Fitting an antibody Fv to a mixed surface on RuvX

A surface that mixes exposed hydrophobic side chains, charges of both signs and open backbone is awkward to bind, because a partner must cover the greasy parts without stranding the polar ones. The site on the Holliday junction resolvase RuvX, from the Cyanobacteriota/Melainabacteria group, posed this problem across a stretch of strands, helices and loops. All structures and outcomes here came from a structural model and are plausible predictions that no experiment has verified.

Target sequence: MILAIDPGKDKTGLAVLDEKAAIIDKLVVFARNLPATIQEYTKKHSITEVVIGQSAAGQILAKKLQAESSNIKLSFVSEKNSSLEARQRYWQENKPRGLWKLIPSSLRIPPVPVDDWAAVILGERHLKG

Starting Fv: VH: QVQLLESGAELARPGASVKLSCKASGYTFTNLEMQWVRQRPGQGLEWIGAILPLVGTTRYSQKFKGKATLTADTSSSTASMQLSSLASEDSAVYYCARERRLMDYWGQGTSVTVSS VL: DIQMTQSPSSLSASLGGKVTITCKANQDVDKDVAWYQHKPGKGPRLLIYYASRLASGISSRFSGSGSGRDYSFSISNLEPEDAATYYCLQNRTLTLTFGGGTKLEIK

In silico complex, binder last:
Amino acid sequence: MILAIDPGKDKTGLAVLDEKAAIIDKLVVFARNLPATIQEYTKKHSITEVVIGQSAAGQILAKKLQAESSNIKLSFVSEKNSSLEARQRYWQENKPRGLWKLIPSSLRIPPVPVDDWAAVILGERHLKG
Amino acid sequence: QVQLLESGAELARPGASVKLSCKASGYTFTNLEMQWVRQRPGQGLEWIGAILPLVGTTRYSQKFKGKATLTADTSSSTASMQLSSLASEDSAVYYCARERRLMDYWGQGTSVTVSS
Amino acid sequence: DIQMTQSPSSLSASLGGKVTITCKANQDVDKDVAWYQHKPGKGPRLLIYYASRLASGISSRFSGSGSGRDYSFSISNLEPEDAATYYCLQNRTLTLTFGGGTKLEIK
Repeated sequence: MILAIDPGKDKTGLAVLDEKAAIIDKLVVFARNLPATIQEYTKKHSITEVVIGQSAAGQILAKKLQAESSNIKLSFVSEKNSSLEARQRYWQENKPRGLWKLIPSSLRIPPVPVDDWAAVILGERHLKG
Repeated sequence: QVQLLESGAELARPGASVKLSCKASGYTFTNLEMQWVRQRPGQGLEWIGAILPLVGTTRYSQKFKGKATLTADTSSSTASMQLSSLASEDSAVYYCARERRLMDYWGQGTSVTVSS
Repeated sequence: DIQMTQSPSSLSASLGGKVTITCKANQDVDKDVAWYQHKPGKGPRLLIYYASRLASGISSRFSGSGSGRDYSFSISNLEPEDAATYYCLQNRTLTLTFGGGTKLEIK
């Protein structure tokens, strides 16, 4: 399984995908809680690779993880348009109801953070190639 | 589409150093590990080490610590390996390979011959 | 480090036949095993990953199986182009380990 991470300044998205890109788990956490959450997820799942968005925050995280663990491979993936794709994915999985249907999909801002969906997008990009 | 082009054959004396290069194209060079593998004459494949170009972090087989030094130049999409203190047992073909989950694309190999 | 014991070290087979190569790890590698084809003058070629999955563009004549410590790789309907050396690789740890290789000759 892979662990995809969408690192942010304040919040971070996590997603666990299998080799067929099936979503096993996903979560949004505060960035300060990320180390403990990664440790919990690697105990809960058989993680063989961590995929990280290529931002400055992602580079800092990658250096920290490689200093702390010798057992997990790291790769980066492009974050280009990942926020837009995460919004689109949120509404595909949580179809809009009532007045939300009147707003064009490009203008609908989800009522909850979608950093976990951004992590799913990053994982899918890595697995697709 | 993905291509790894390795530098040309090297002939060296014992005790010298050589620097091998691997130019990547067809993918985002910075984001994936570049691996290095060798094959001595009549022997199998040996893993040397890896570099993650975006952050410059490296991993080495214990056998090759102090022998191999891995670097990457992100502006030219080129990974390099310097081999130091060459001995006859360092005569081999050296490969670079991109790692996405596994080493899926390989260079053609660079022959290094160390002779007295 | 994980050791991968590959057997046989060489074999010879006829066109149209089938061969099977095995690798045994000295500890559980959780299907994190790949199989490579290597011909002189070329870089190795990925055939099978995650023990049993075909790499992109690879013929279904190649197959793999196994779990835990015991893995096998097979080529069916042997063709002249299948003459090569084949390697298993474990990818469970950051220190990658190849099997000793199997040289396949086609009669």

Numbering runs sequentially along each chain and follows no antibody scheme. Antibody residues are marked VH or VL, and the others belong to RuvX. Each step was compared with the template, meaning the best design up to that point.

The first step was VH L54T in CDR-H2, where the leucine lay against Gln54, Gln59 and Phe76 of the target. The mutation was predicted to weaken binding. The model could not place the variant reliably, so its contacts were uncertain, but a short, polar threonine would probably cover the phenylalanine ring less well. The leucine stayed.

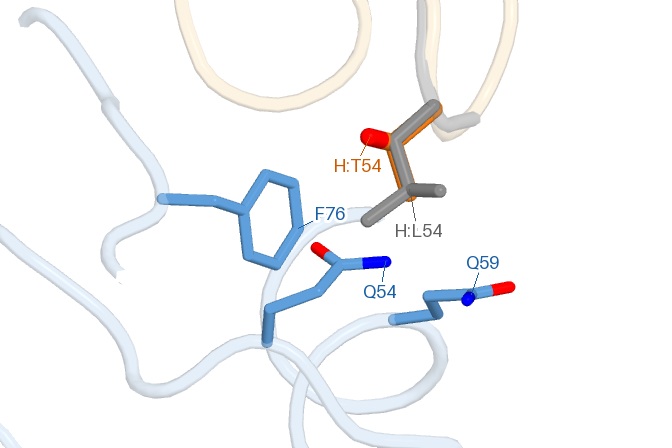
VH L54T beside target Gln54, Gln59 and Phe76, with the old side chain gray, the new one orange and the target residues blue. The close-ups each come from a single predicted structure, whose polar contacts are dashed; the discussion ignores those that don't recur across predictions.

Next came VH R101D in CDR-H3, replacing an arginine that rested on Leu127. This variant ranked worse and was set aside. Its pose was also uncertain. Aspartate lacks arginine's reach, and it may have brought an unwelcome negative charge toward Glu19 and Glu49.

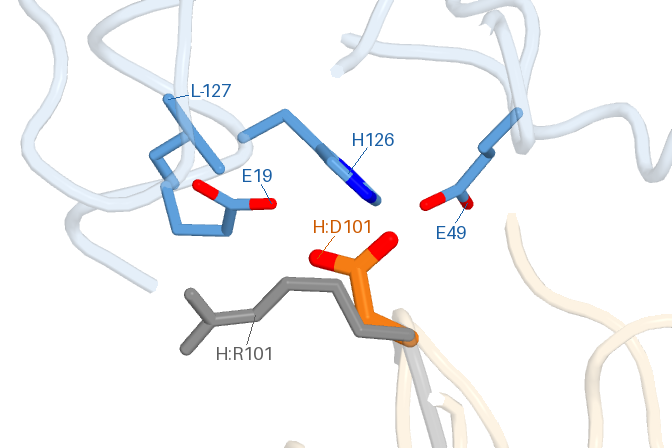
VH R101D laid onto the earlier design's pose, with target Glu19, Glu49, His126 and Leu127.

VH L52T altered another CDR-H2 leucine in contact with Phe76. The result was a predicted loss, and the template was unchanged. No dependable pose emerged, though reduced hydrophobic cover for the ring was again a reasonable inference.

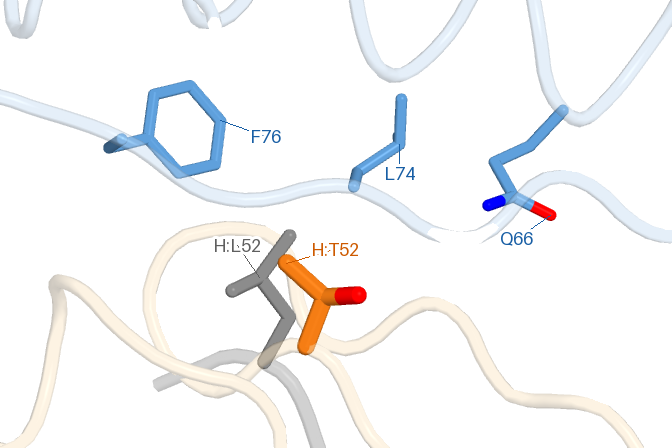
VH L52T with target Gln66, Leu74 and Phe76.

In the same loop, VH V55I added a carbon to a valine that touched Gln59, Lys63 and Phe76. It was computed to be favorable and became the template. The isoleucine kept those neighbors and also reached Ala62, which suggested that it filled a little spare room against the helix while preserving valine's branched, nonpolar character.

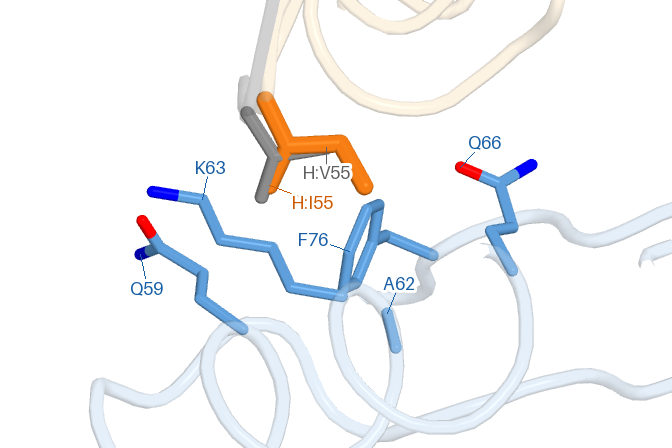
VH V55I with target Gln59, Ala62, Lys63, Gln66 and Phe76.

VH L52T was then tried on the new template, where the leucine contacted Leu74 as well as Phe76. The predicted loss was large, and the mutation was dropped. The pose was once more unresolved, but the isoleucine nearby evidently could not make up for shortening this side chain and making it polar.

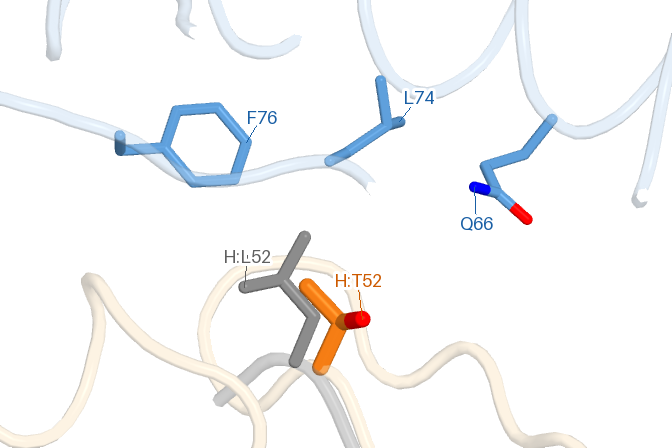
VH L52T on the isoleucine-bearing template, with target Gln66, Leu74 and Phe76.

The following step, VH E33R, reversed the charge of a CDR-H1 glutamate that only grazed Leu74. It was predicted to strengthen binding greatly and was carried forward. The arginine formed a salt bridge with Glu49, hydrogen-bonded to the backbone of Leu74 and lay against Lys73. Its long arm and hydrogen-bond donors apparently suited these strands well enough to outweigh the like charge of the lysine. Elsewhere, VL Arg92 settled against Thr48, while VH Thr57 lost its hydrogen bond to Gln66 and VL Arg53 its packing on Glu19.

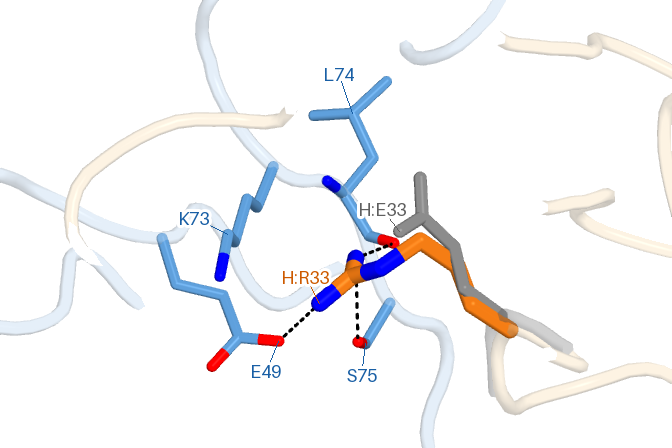
VH E33R with target Glu49, Lys73, Leu74 and Ser75.

In CDR-L1, VL D32V replaced an aspartate that had only marginal contact with Thr48. Predicted binding was essentially unchanged, so the aspartate remained. The valine did pack against Thr48, but VL Arg53 lost a salt bridge with Glu19, and the two effects may have cancelled.

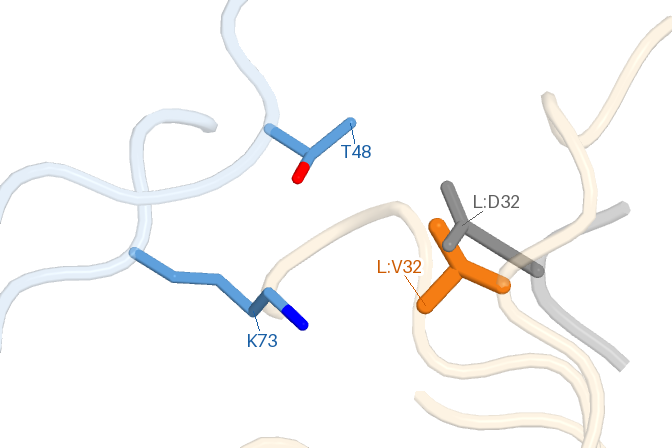
VL D32V with target Thr48 and Lys73.

VL Y50R put a positive charge in place of the CDR-L2 tyrosine that leaned on Glu19. The variant ranked about level with the template and was not adopted. The arginine kept the packing and added a salt bridge to Glu19, while VL Arg92 lost its hydrogen bond to Ser46 and its contact with Thr48. Those losses may have offset the new ion pair, which could also have been worth little if water competed for it.

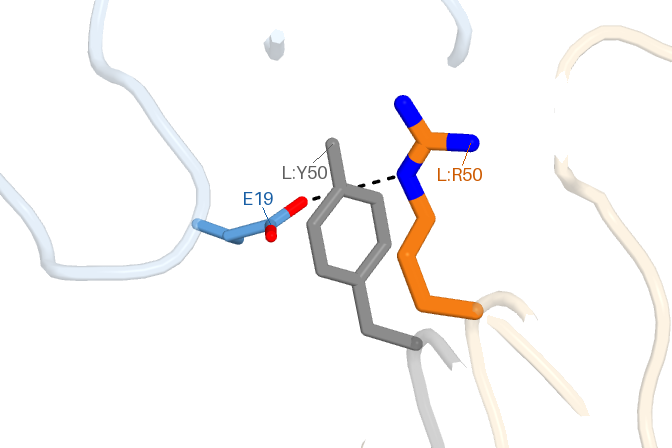
VL Y50R with target Glu19.

The CDR-L3 asparagine changed by VL N91H was hydrogen-bonded to Lys73 through its own backbone. The mutation gave no clear predicted gain or loss, and the template stood. Histidine made the same bond, as one might expect of a main-chain interaction, although VL Arg92 came away from Thr48.

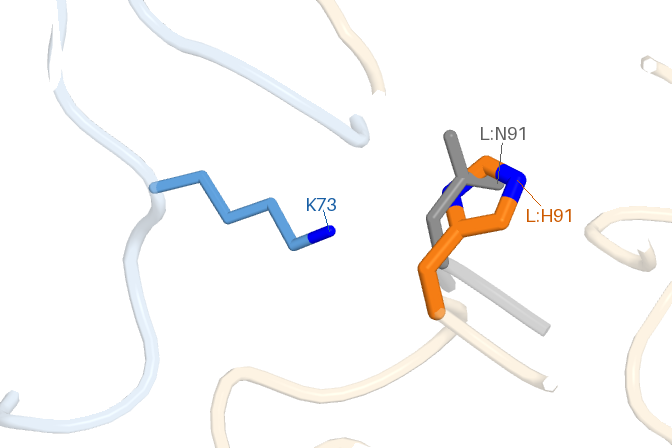
VL N91H with target Lys73.

VH R33V put a small hydrophobe in place of the arginine that engaged Glu49, Lys73 and the Leu74 backbone. It was computed to be strongly unfavorable, and the arginine was retained. Valine scarcely reached Leu74. The bonds from VL Asn91 to Lys73 and from VL Arg92 to Ser46 disappeared, as did the latter's contact with Thr48. VH Thr57 recovered its bond to Gln66 and VL Leu94 touched Ser70, without making up the difference. Since valine and glutamate both fared far worse than arginine, the earlier gain probably came from the arginine's own interactions more than from removing an acid.

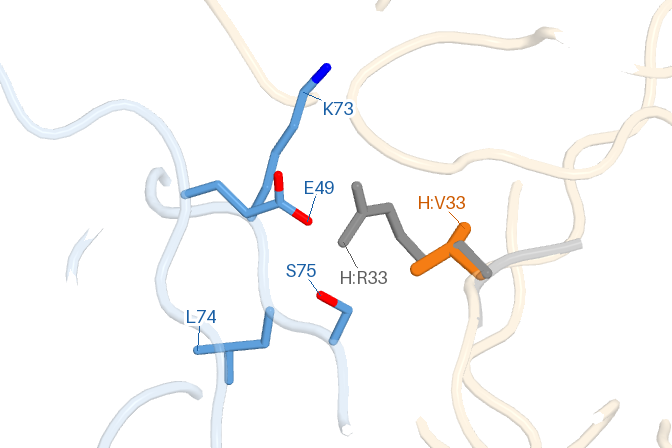
VH R33V with target Glu49, Lys73, Leu74 and Ser75.

VH R101N returned to CDR-H3, where the arginine now hydrogen-bonded to the backbones of Glu19 and Leu127 besides resting on Leu127. The variant ranked worse and was discarded. Asparagine merely brushed Thr48, Glu49, Lys73 and His126. VL Arg53 gained packing on Glu19, and VL Arg92 lost its bond to Ser46. With a neutral replacement losing ground as the acidic one had, repulsion alone was an unlikely explanation. The position seemed to need arginine's length and donor groups.

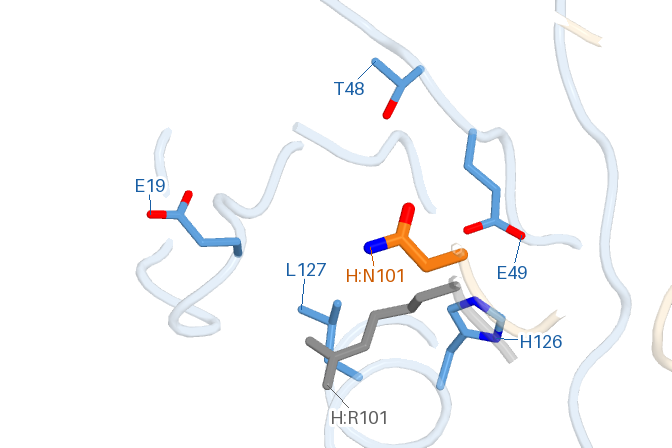
VH R101N with target Glu19, Thr48, Glu49, His126 and Leu127.

VL N91Q lengthened the asparagine whose main chain bonded to Lys73. It was computed to be roughly neutral and was not kept. As with histidine, the backbone bond survived and VL Arg92 left Thr48, so the side chain appeared to matter little among these polar choices.

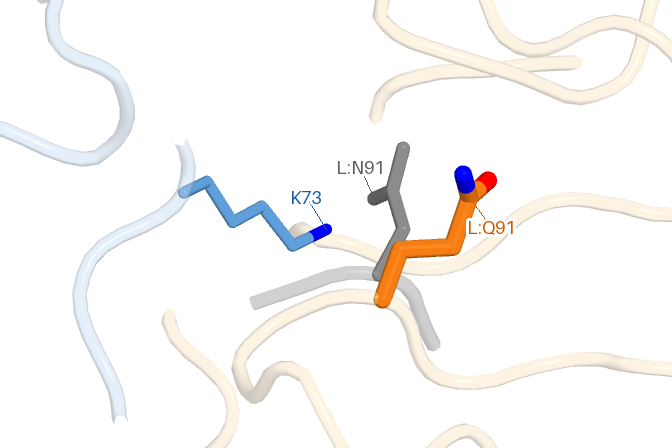
VL N91Q with target Lys73.

VH L102A trimmed a CDR-H3 leucine that made no persistent contact with the target. The outcome was a predicted gain, and this variant became the template. Alanine made no lasting contact either. VL Arg53 lost its salt bridge with Glu19 and also withdrew from the like-charged Lys20. These contacts did not clearly explain the gain, which may have come indirectly from how the loop sat.

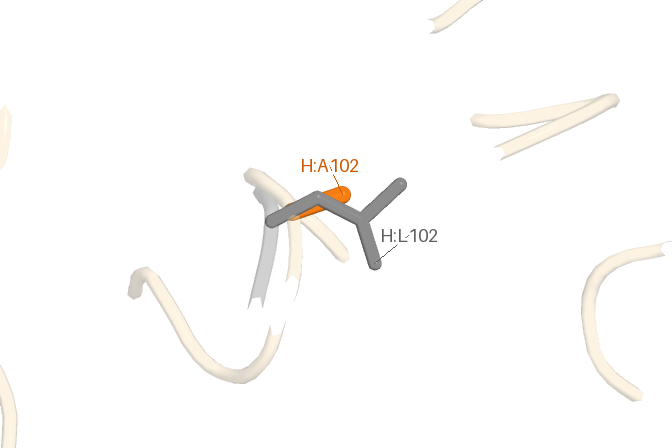
VH L102A, with no target residue close enough to be drawn.

VH L52Y put an aromatic ring in place of the leucine that lay on Leu74 and Phe76. It was predicted to weaken binding sharply and was rejected. The tyrosine touched Gln66 and Leu74 and hydrogen-bonded to the Leu74 backbone, but gave up Phe76. VL Arg53 regained its salt bridge with Glu19, whereas the VH Arg33 bridge to Glu49, the VH Thr57 contact with Gln66 and the VH Arg101 bond to the Glu19 backbone were all lost. The bulkier ring probably shifted the fit. Taken with the threonine results, this suggested that the position needed a nonpolar side chain of about leucine's size.

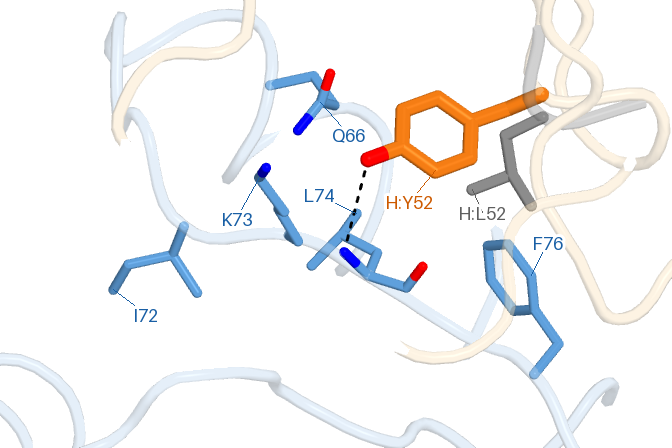
VH L52Y with target Gln66, Ile72, Lys73, Leu74 and Phe76.

The best design overall carried VH E33R, V55I and L102A, with VL unchanged. It ranked far better than the start, and its interface was modelled with confidence.

Final Fv: VH: QVQLLESGAELARPGASVKLSCKASGYTFTNLRMQWVRQRPGQGLEWIGAILPLIGTTRYSQKFKGKATLTADTSSSTASMQLSSLASEDSAVYYCARERRAMDYWGQGTSVTVSS VL: DIQMTQSPSSLSASLGGKVTITCKANQDVDKDVAWYQHKPGKGPRLLIYYASRLASGISSRFSGSGSGRDYSFSISNLEPEDAATYYCLQNRTLTLTFGGGTKLEIK

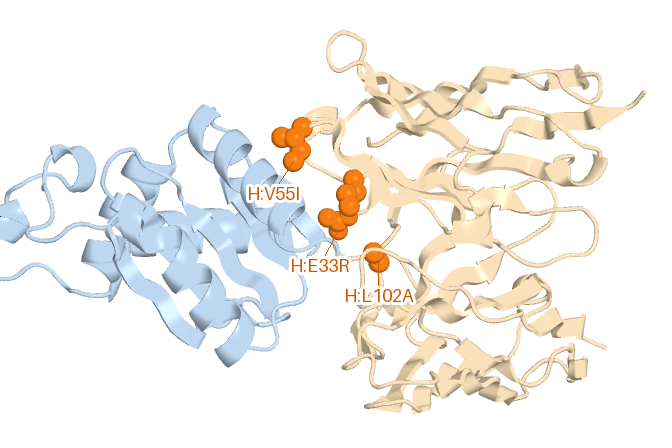
The whole final complex, with the target pale blue, the Fv pale orange and the side chains that differ from the start as orange spheres.

The predictions favored a closely fitted aliphatic cover for Phe76 and its surroundings, with leucines at VH 52 and 54 and isoleucine at VH 55. They also favored long, positively charged donors, with VH Arg33 reaching Glu49 and the Leu74 backbone, and VH Arg101 reaching the backbones of Glu19 and Leu127. Alanine was preferred to leucine at VH 102, for unclear reasons. Supporting contacts that were never varied included VH Asn31 with Gln54 and the Phe76 backbone, VH Glu99 with Lys73, and VH Arg100 with the backbones of His126 and Leu127. The changes to avoid, on these predictions, were threonine at VH 52 or 54, tyrosine at VH 52, and shorter neutral or acidic residues at VH 33 and 101. The replacements tried at VL 32, 50 and 91 were tolerated but brought no predicted benefit, even when they added a contact.